The target is an RbsD/FucU domain-containing protein from Salinibacterium.

Target sequence: MISAPIIHPPILSALAAAGHKSTIMIADAHFAAATTAGRRATVAYLNFTEGTPLTSDVLATLMQMVPFERYTSMVTPDGFHSPVSAEVEALLGSDVPHDLLEREEFYDLIRGDDLILCIVTGDTRRFANVLVTVGVNTRSTVS

Starting nanobody, numbered sequentially rather than by an antibody scheme: QVQLQESGGGLVQPGGSLRLSCAASGTDLSLNVVGWYRQAPGKERELVASINLFDRTYYAESVEGRFTISRDNVKNTLYLQMNSLKPEDTAMYYCRDWSRSSWGQGTQVTVSS

In silico complex, binder last:
């Protein structure tokens, strides 16, 4: 077993292949990943039981491996705000750009060739999805 | 084992200042998303501020401009500088490490005349 924050083999393989501007979809348990994710994407199912892992749990773990420079959410129906927006802002920081897209545009990104990984979580909240864009590594790992 | 120990709470008058500290062991705060929550009696725990491993920050709207989160990586300690305190800031304040899903025991802040 490797000593790393993530030990899931398909996820590790996708992250190792990720480059600047590659995208990762972190999807709630309702999302139809098998019929929506682009043909180049790895689809990983972490949804073993209801409520675990949350979208925010997956993002926090991914952040230990990969830098993110922006995130994208879908505009939700009138009077409903995505339950994960505040959680994601708290994790990524308030100065990281957040794009809000209409449904068609959001799904176009998920179907597109830049999507390298779609992780299906156990998060049962509606619209608990976020698309994160891989940035450039600015942290030094040299001590 | 992760251990988080909050300190620095107390009684203060409106407009006053406090500095909270969270000493950590069993985790490296510089490699994680860490932050402060608060819980007033009869209310749900709410996020106040966070700082991530890239030193980017988040502040709840109710505290922005008054509170400052910071981290000392040498001491492995998280801070919350609270200025211009208001009675509605009265709560138990908790330190959290998102990567380990760990919480501290809390420190009480009371703002009253």
């Amino acid at each position: 077993m490797i000593s790393a924050p993530i030990i899931h083999p398909p996820i590790l393989s996708a992250l190792a292949a990720a480059g600047h501007k590659s995208t990762i979809m972190i999807a709630d348990a309702h999302f139809a990943a098998a019929t929506t994710a682009g043909r180049r994407a790895t689809v990983a199912y972490l949804n073993f039981t209801e409520g675990t892992p949350l979208t925010s749990d997956v993002l926090a773990t991914l952040m230990q491996m990969v830098p993110f420079e922006r995130y994208t959410s879908m505009v939700t129906p009138d009077g409903f705000h995505s339950p994960v927006s505040a959680e994601v802002e708290a994790l990524l920081g308030s100065d990281v750009p957040h794009d809000l897209l209409e449904r068609e545009e959001f799904y176009d990104l998920i179907r597109g060739d830049d999507l390298i990984l779609c992780i299906v979580t156990g998060d049962t909240r509606r619209f608990a999805n976020v698309l994160v864009t891989v940035g450039v590594n600015t942290r030094s790992t040299v001590s | 084992q992760v251990q988080l120990q909050e300190s620095g709470g107390g009684l203060v008058q409106p407009g006053g200042s406090l500095r909270l500290s969270c000493a950590a062991s069993g985790t490296d705060l510089s490699l994680n998303v860490v932050g402060w929550y608060r819980q007033a009696p009869g209310k749900e725990r709410e996020l106040v501020a966070s700082i991530n491993l890239f030193d980017r920050t988040y502040y709840a709207e109710s505290v922005e401009g008054r509170f400052t989160i910071s981290r000392d990586n040498v001491k492995n300690t998280l801070y919350l500088q609270m200025n211009s305190l208001k009675p509605e800031d009265t709560a138990m304040y908790y330190c959290r490490d998102w990567s380990r899903s760990s919480w501290g025991q809390g420190t009480q802040v009371t703002v009253s005349s």

All structures and changes in binding described here are computed predictions, and none has been checked by experiment.

## Mutant 1: N52T

N52T likely makes the nanobody a far looser binder than the starting design, which remains the incumbent, or best design so far. N52, in CDR2, rests against target M63 and hydrogen-bonds to the backbone of target L91 and L92. With threonine, no reliable complex is predicted. The shorter, branched side chain probably cannot reach the backbone as the amide does.

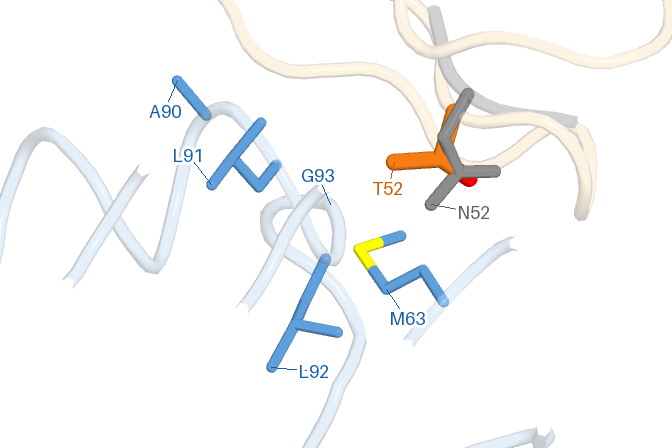
N52T laid onto the earlier pose, with the old side chain gray, the new one orange, and target M63, L91 and L92 blue. Dashes in these pictures mark polar contacts in a single prediction; the text counts only contacts that most of the models share.

## Mutant 2: Y58F

Y58F, placed in the incumbent, seems inconsequential for predicted binding. Either ring at this CDR2 position lies against target E89 and A90, suggesting that the tyrosine hydroxyl adds little. Y58 is retained.

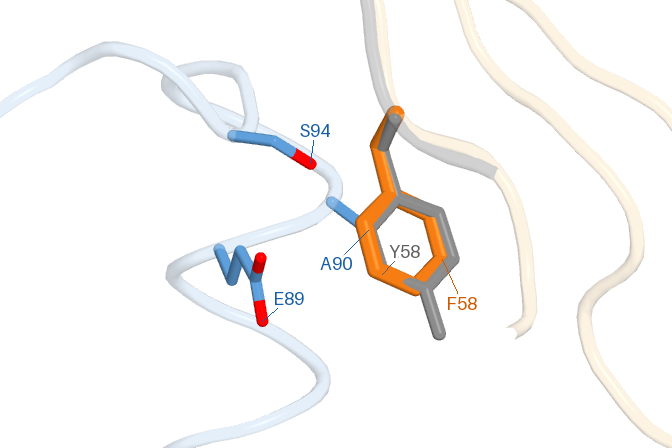
Y58F beside target E89, A90 and S94.

## Mutant 3: S30T+L53M+F54W

The binder bearing S30T+L53M+F54W is predicted to outperform the incumbent and replaces it. In CDR2, W54 keeps the contacts of phenylalanine with target P67 and R139 and also reaches target M63, which M53 touches as leucine did. Binder positions 30 and 53 lose their backbone hydrogen bonds to target R139. Broader nonpolar coverage may outweigh that loss, but no single substitution can be credited.

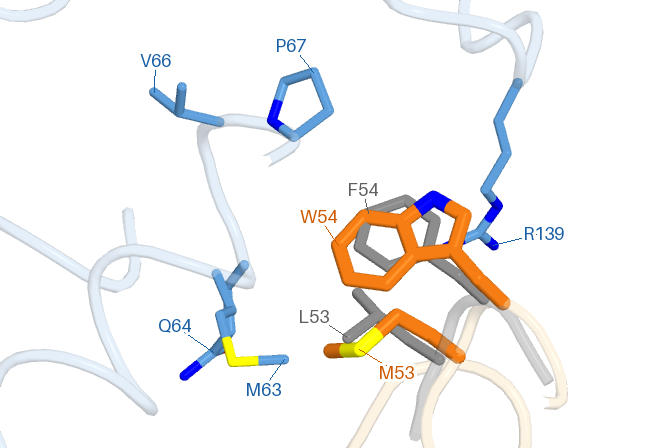
F54W and L53M with target M63, P67 and R139.

## Mutant 4: S50D

In the predictions, S50D appears to compromise binding severely. S50, in CDR2, hydrogen-bonds to the backbone of target A90, whereas the aspartate mutant finds no convincing pose. A carboxylate cannot donate a hydrogen bond and may be repelled by a backbone carbonyl. The substitution is dropped.

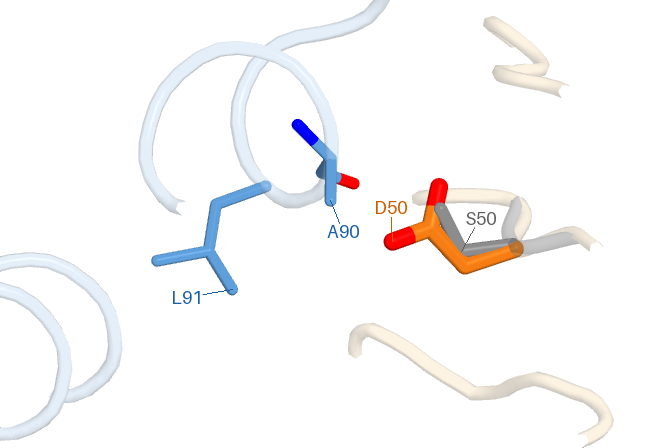
S50D superimposed on the earlier pose, near target A90 and L91.

## Mutant 5: N52D+Y58K+S99L

The predicted affinity conferred by N52D+Y58K+S99L trails far behind that of the incumbent, which stays. No dependable complex emerges. D52 lacks the amide that bonded to the target backbone, K58 removes the ring on target E89 and A90, and L99 replaces a CDR3 serine that only grazes target Q64. The loss of N52 is a plausible cause, given N52T, but is not isolated here.

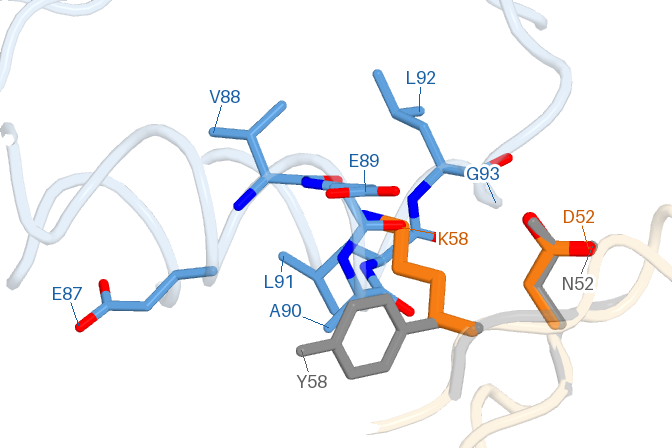
Y58K and N52D laid onto the earlier pose, with target E89, A90, L91 and L92.

## Mutant 6: N32R+V33A+S50D+N52D

N32R+V33A+S50D+N52D is expected to make the nanobody a much looser binder than the incumbent, and is discarded. Its placement on the target is uncertain. In CDR1, N32 had little contact with target Q64, while A33 shrinks a side chain that met target M63 and L91. The aspartates put negative charge where two CDR2 residues bonded to the target backbone, and S50D was already damaging alone.

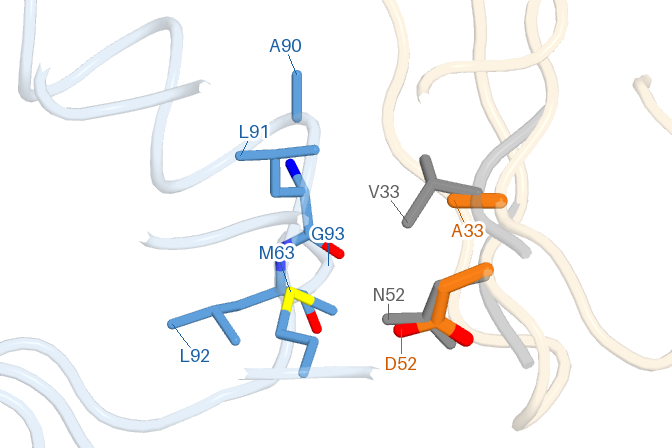
N52D and V33A on the earlier pose, near target M63, L91 and L92.

## Mutant 7: T57W+Y58L+S99A

It seems that T57W+Y58L+S99A is strongly unfavorable to predicted binding, so the incumbent stands. The contacts do not explain this. W57 keeps the CDR2 backbone pairing with target S94 and adds a hydrogen bond to it, L58 still meets target E89 and A90, and A99 sits against target Q64.

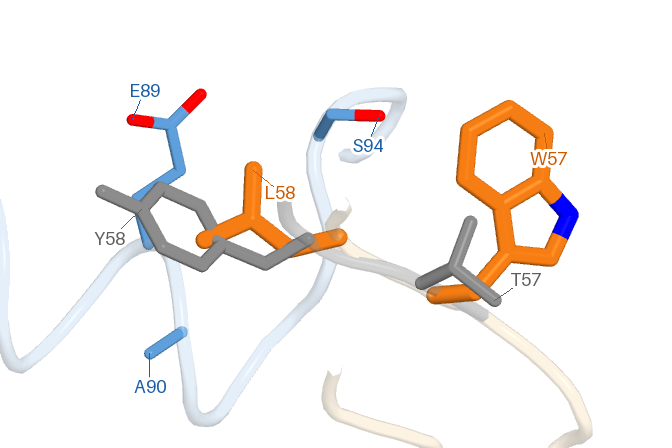
Y58L and T57W beside target E89, A90 and S94.

## Mutant 8: L31M

The binder bearing L31M is predicted to perform much like the incumbent. This CDR1 leucine only brushes target R139, and methionine merely skims target Q64 and R139. The position is probably too peripheral for a conservative exchange to matter, and L31 stays.

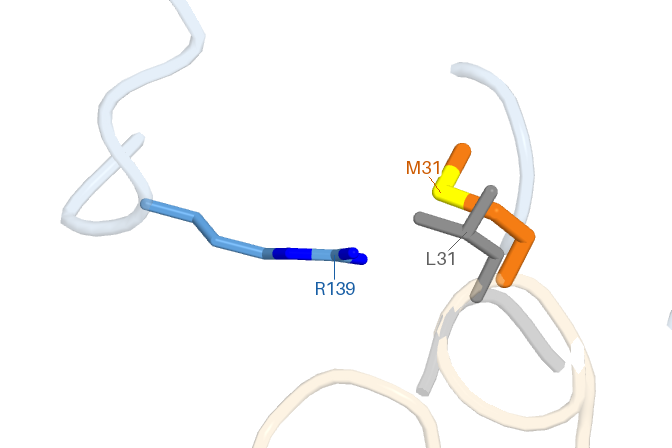
L31M near target R139.

## Mutant 9: N52H+M53F+W54S+W98Y

As modelled, N52H+M53F+W54S+W98Y appears to weaken binding greatly and is not kept. It alters three CDR2 residues that meet target M63, including the hydrogen-bonding N52, and shrinks the CDR3 ring that lies on target L91. No trustworthy pose results, and the damage cannot be divided among the substitutions.

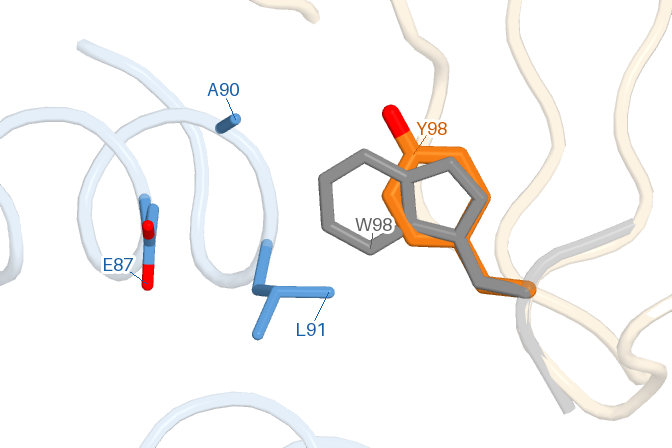
W98Y laid onto the earlier pose, with target E87, A90 and L91.

## Mutant 10: R56I

The computed affinity with R56I falls far below that of the incumbent. R56, in CDR2, lies along target D95 and V96 and forms a salt bridge with that aspartate. Isoleucine has neither the charge nor the reach, which may be why the mutant has no well-defined binding mode. R56 is retained.

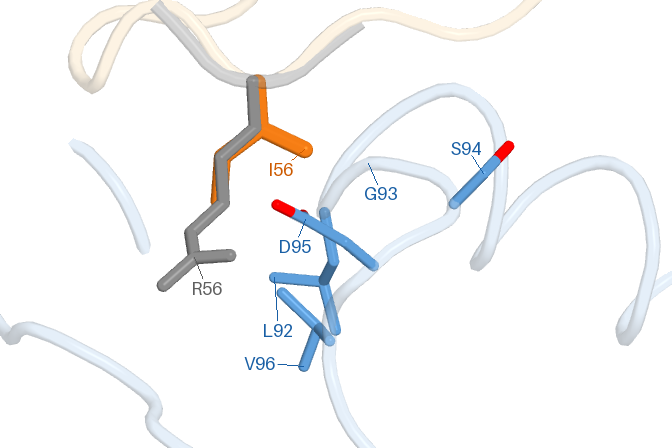
R56I on the earlier pose, beside target S94, D95 and V96.

## Mutant 11: N52L+R56T+Y58N

N52L+R56T+Y58N likely makes the nanobody a far looser binder, and the incumbent is unchanged. The complex cannot be modelled with confidence. L52 is close to asparagine in size but has no side-chain hydrogen bond to offer, T56 cannot form a salt bridge with target D95, and N58 gives up the ring on target E89 and A90. Any of these could contribute.

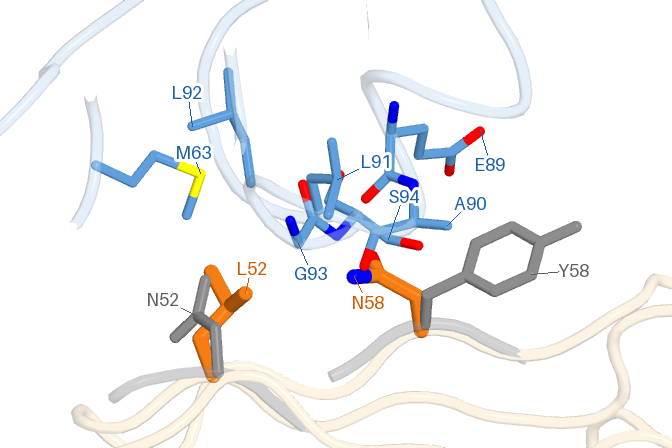
Y58N and N52L superimposed on the earlier pose, with target M63, E89, A90 and L91.

## Mutant 12: N32H+M53E+T57S+Y58N

Placed in the incumbent, N32H+M53E+T57S+Y58N seems highly unfavorable to modelled binding and is dropped. No clear pose is found. Binder N32 made little contact and T57 bonded through its backbone, so the likelier causes are the charge of E53 beside nonpolar target M63 and the loss of the Y58 ring.

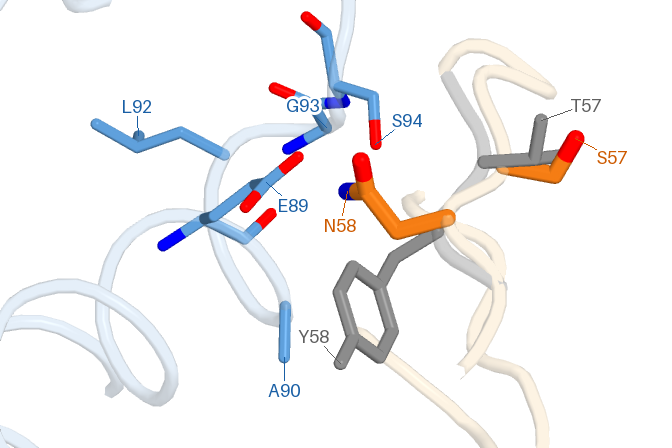
Y58N and T57S on the earlier pose, near target E89, A90 and S94.

## Mutant 13: S99F

The binder bearing S99F is predicted to outperform the incumbent by a wide margin and takes its place. Where serine hardly reached target Q64, the CDR3 phenylalanine lies across target A60, T61 and Q64, on one face of a helix. Other binder residues gain too: N32 hydrogen-bonds to target Q64, and W98 bonds to target D57 and touches target A60. The ring probably covers an unused patch and helps seat the neighboring loops.

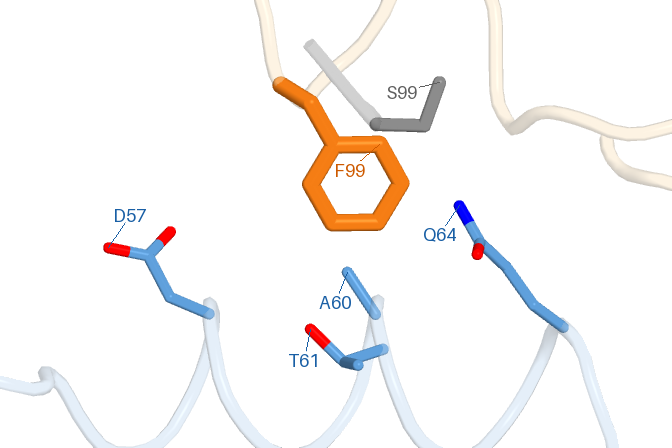
S99F with target D57, A60, T61 and Q64.

## Mutant 14: T30S+M53N+W54F+F99T

By the predictions, T30S+M53N+W54F+F99T appears to compromise binding heavily, and the incumbent stays. S30 loses a backbone hydrogen bond that T30 makes to target R139 in the current incumbent. N53 trades packing against target M63 and Q64 for a bond to the M63 backbone, F54 retains only target P67, and T99 only target Q64. Binder W98 also lets go of target D57 and A60. New contacts, binder V33 with target M63 and a salt bridge from binder R96 to target D57, apparently cannot offset the thinner packing.

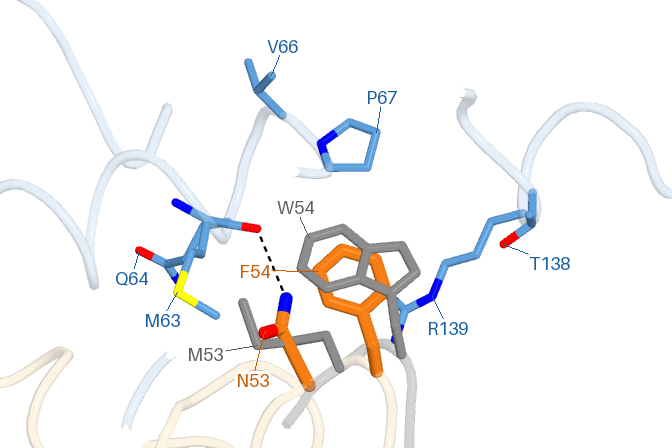
W54F and M53N beside target M63, Q64, P67 and R139.

## Mutant 15: N52F+R56G+T57V+Y59F

The expected affinity conferred by N52F+R56G+T57V+Y59F is far below the incumbent's, and the set is discarded. No credible complex is predicted. Binder T57 met target S94 through its backbone and Y59 scarcely touched it, so suspicion falls on losing the N52 hydrogen bonds and the R56 salt bridge, at positions already sensitive to single substitutions.

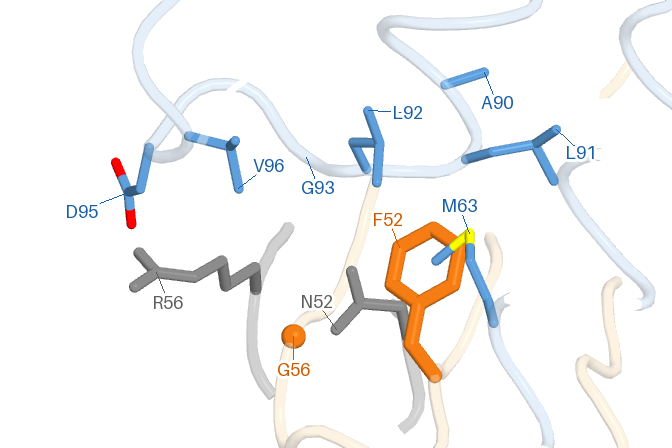
N52F and R56G with target M63, L91, L92, D95 and V96.

## Mutant 16: T30R+V33I+S50R+W54F

T30R+V33I+S50R+W54F is predicted to make the nanobody a tighter binder, and this mutant becomes the incumbent. R30 exchanges the backbone bond to target R139 for contact with target V142. I33 extends from target L91 to A60 and M63, plausibly filling nonpolar space. R50 keeps the hydrogen bond to the target A90 backbone and also leans on that residue, suggesting that the trouble with S50D was charge or bonding rather than size.

There are costs: F54 gives up target V66, F99 leaves target T61, and binder N32 and W98 lose their hydrogen bonds. The net gain belongs to the four substitutions together.

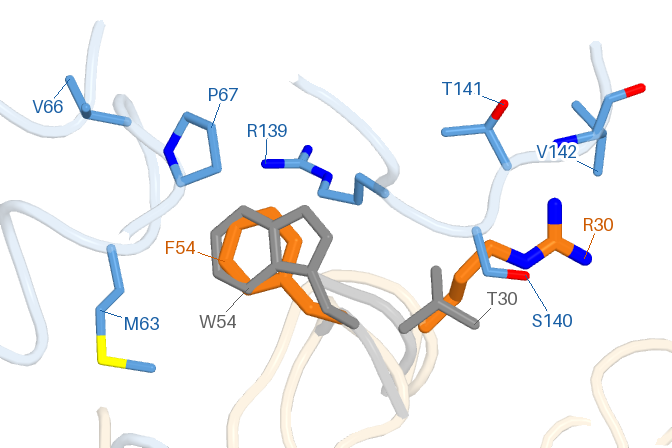
W54F and T30R with target M63, P67, R139 and V142.

## Mutant 17: M53D+D55Y+Y58N+F99L

It seems that M53D+D55Y+Y58N+F99L is very unfavorable to predicted binding, and it is not carried forward. Its pose is unresolved. Binder D55 had no stable target contact, but D53 brings charge to where methionine met target M63 and Q64, and N58 and L99 each remove an interface ring. Lost packing is a reasonable explanation.

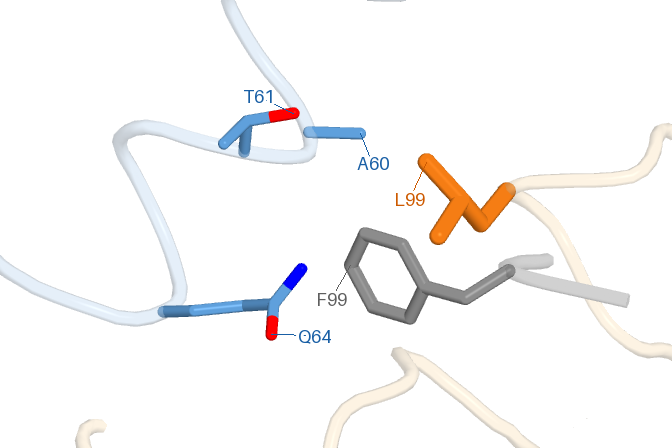
F99L beside target A60, T61 and Q64.

## Mutant 18: F54S

The binder bearing F54S is predicted to underperform the incumbent badly, so F54 stays. Its ring spans target M63, P67 and R139, and with serine no reliable placement remains. Both phenylalanine and tryptophan appear here in improved designs, which suggests that this patch needs a large nonpolar side chain.

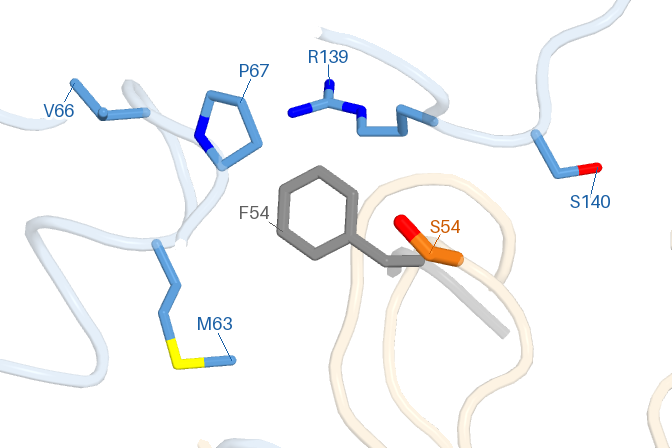
F54S laid onto the earlier pose, with target M63, P67 and R139.

## The resulting design

The best design overall is mutant 16, which is predicted to bind far better than the start and has a confidently modelled interface. It carries S30R+V33I+S50R+L53M+S99F, with position 54 back at phenylalanine.

Final sequence: QVQLQESGGGLVQPGGSLRLSCAASGTDLRLNIVGWYRQAPGKERELVARINMFDRTYYAESVEGRFTISRDNVKNTLYLQMNSLKPEDTAMYYCRDWFRSSWGQGTQVTVSS

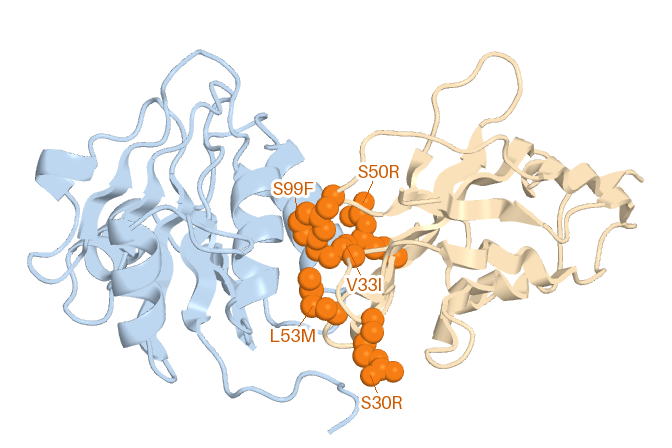
The whole final complex, with the target pale blue, the binder pale orange and side chains that differ from the start as orange spheres.

## What this target wants

The predictions favor nonpolar coverage of the target helices around A60, M63 and L91, supplied by binder I33, M53, F54, W98 and F99. The clearest single gain comes from phenylalanine at binder position 99, against target A60 and Q64. They also favor aromatic rings at binder position 54, against target P67 and R139, and at 58, where tyrosine and phenylalanine serve about equally.

CDR2 provides the favored polar anchors: asparagine at 52 for the backbone of target L91 and L92, a hydrogen-bond donor such as serine or arginine at 50 for target A90, and arginine at 56 for target D95. Binder T57 pairs with target S94 through its backbone.

The substitutions to avoid are aspartate at binder position 50, a small polar residue at 54, and replacement of N52 or R56. Acidic residues at 53 and nonaromatic ones at 58 also fare poorly in the predictions, although they appear only alongside other substitutions.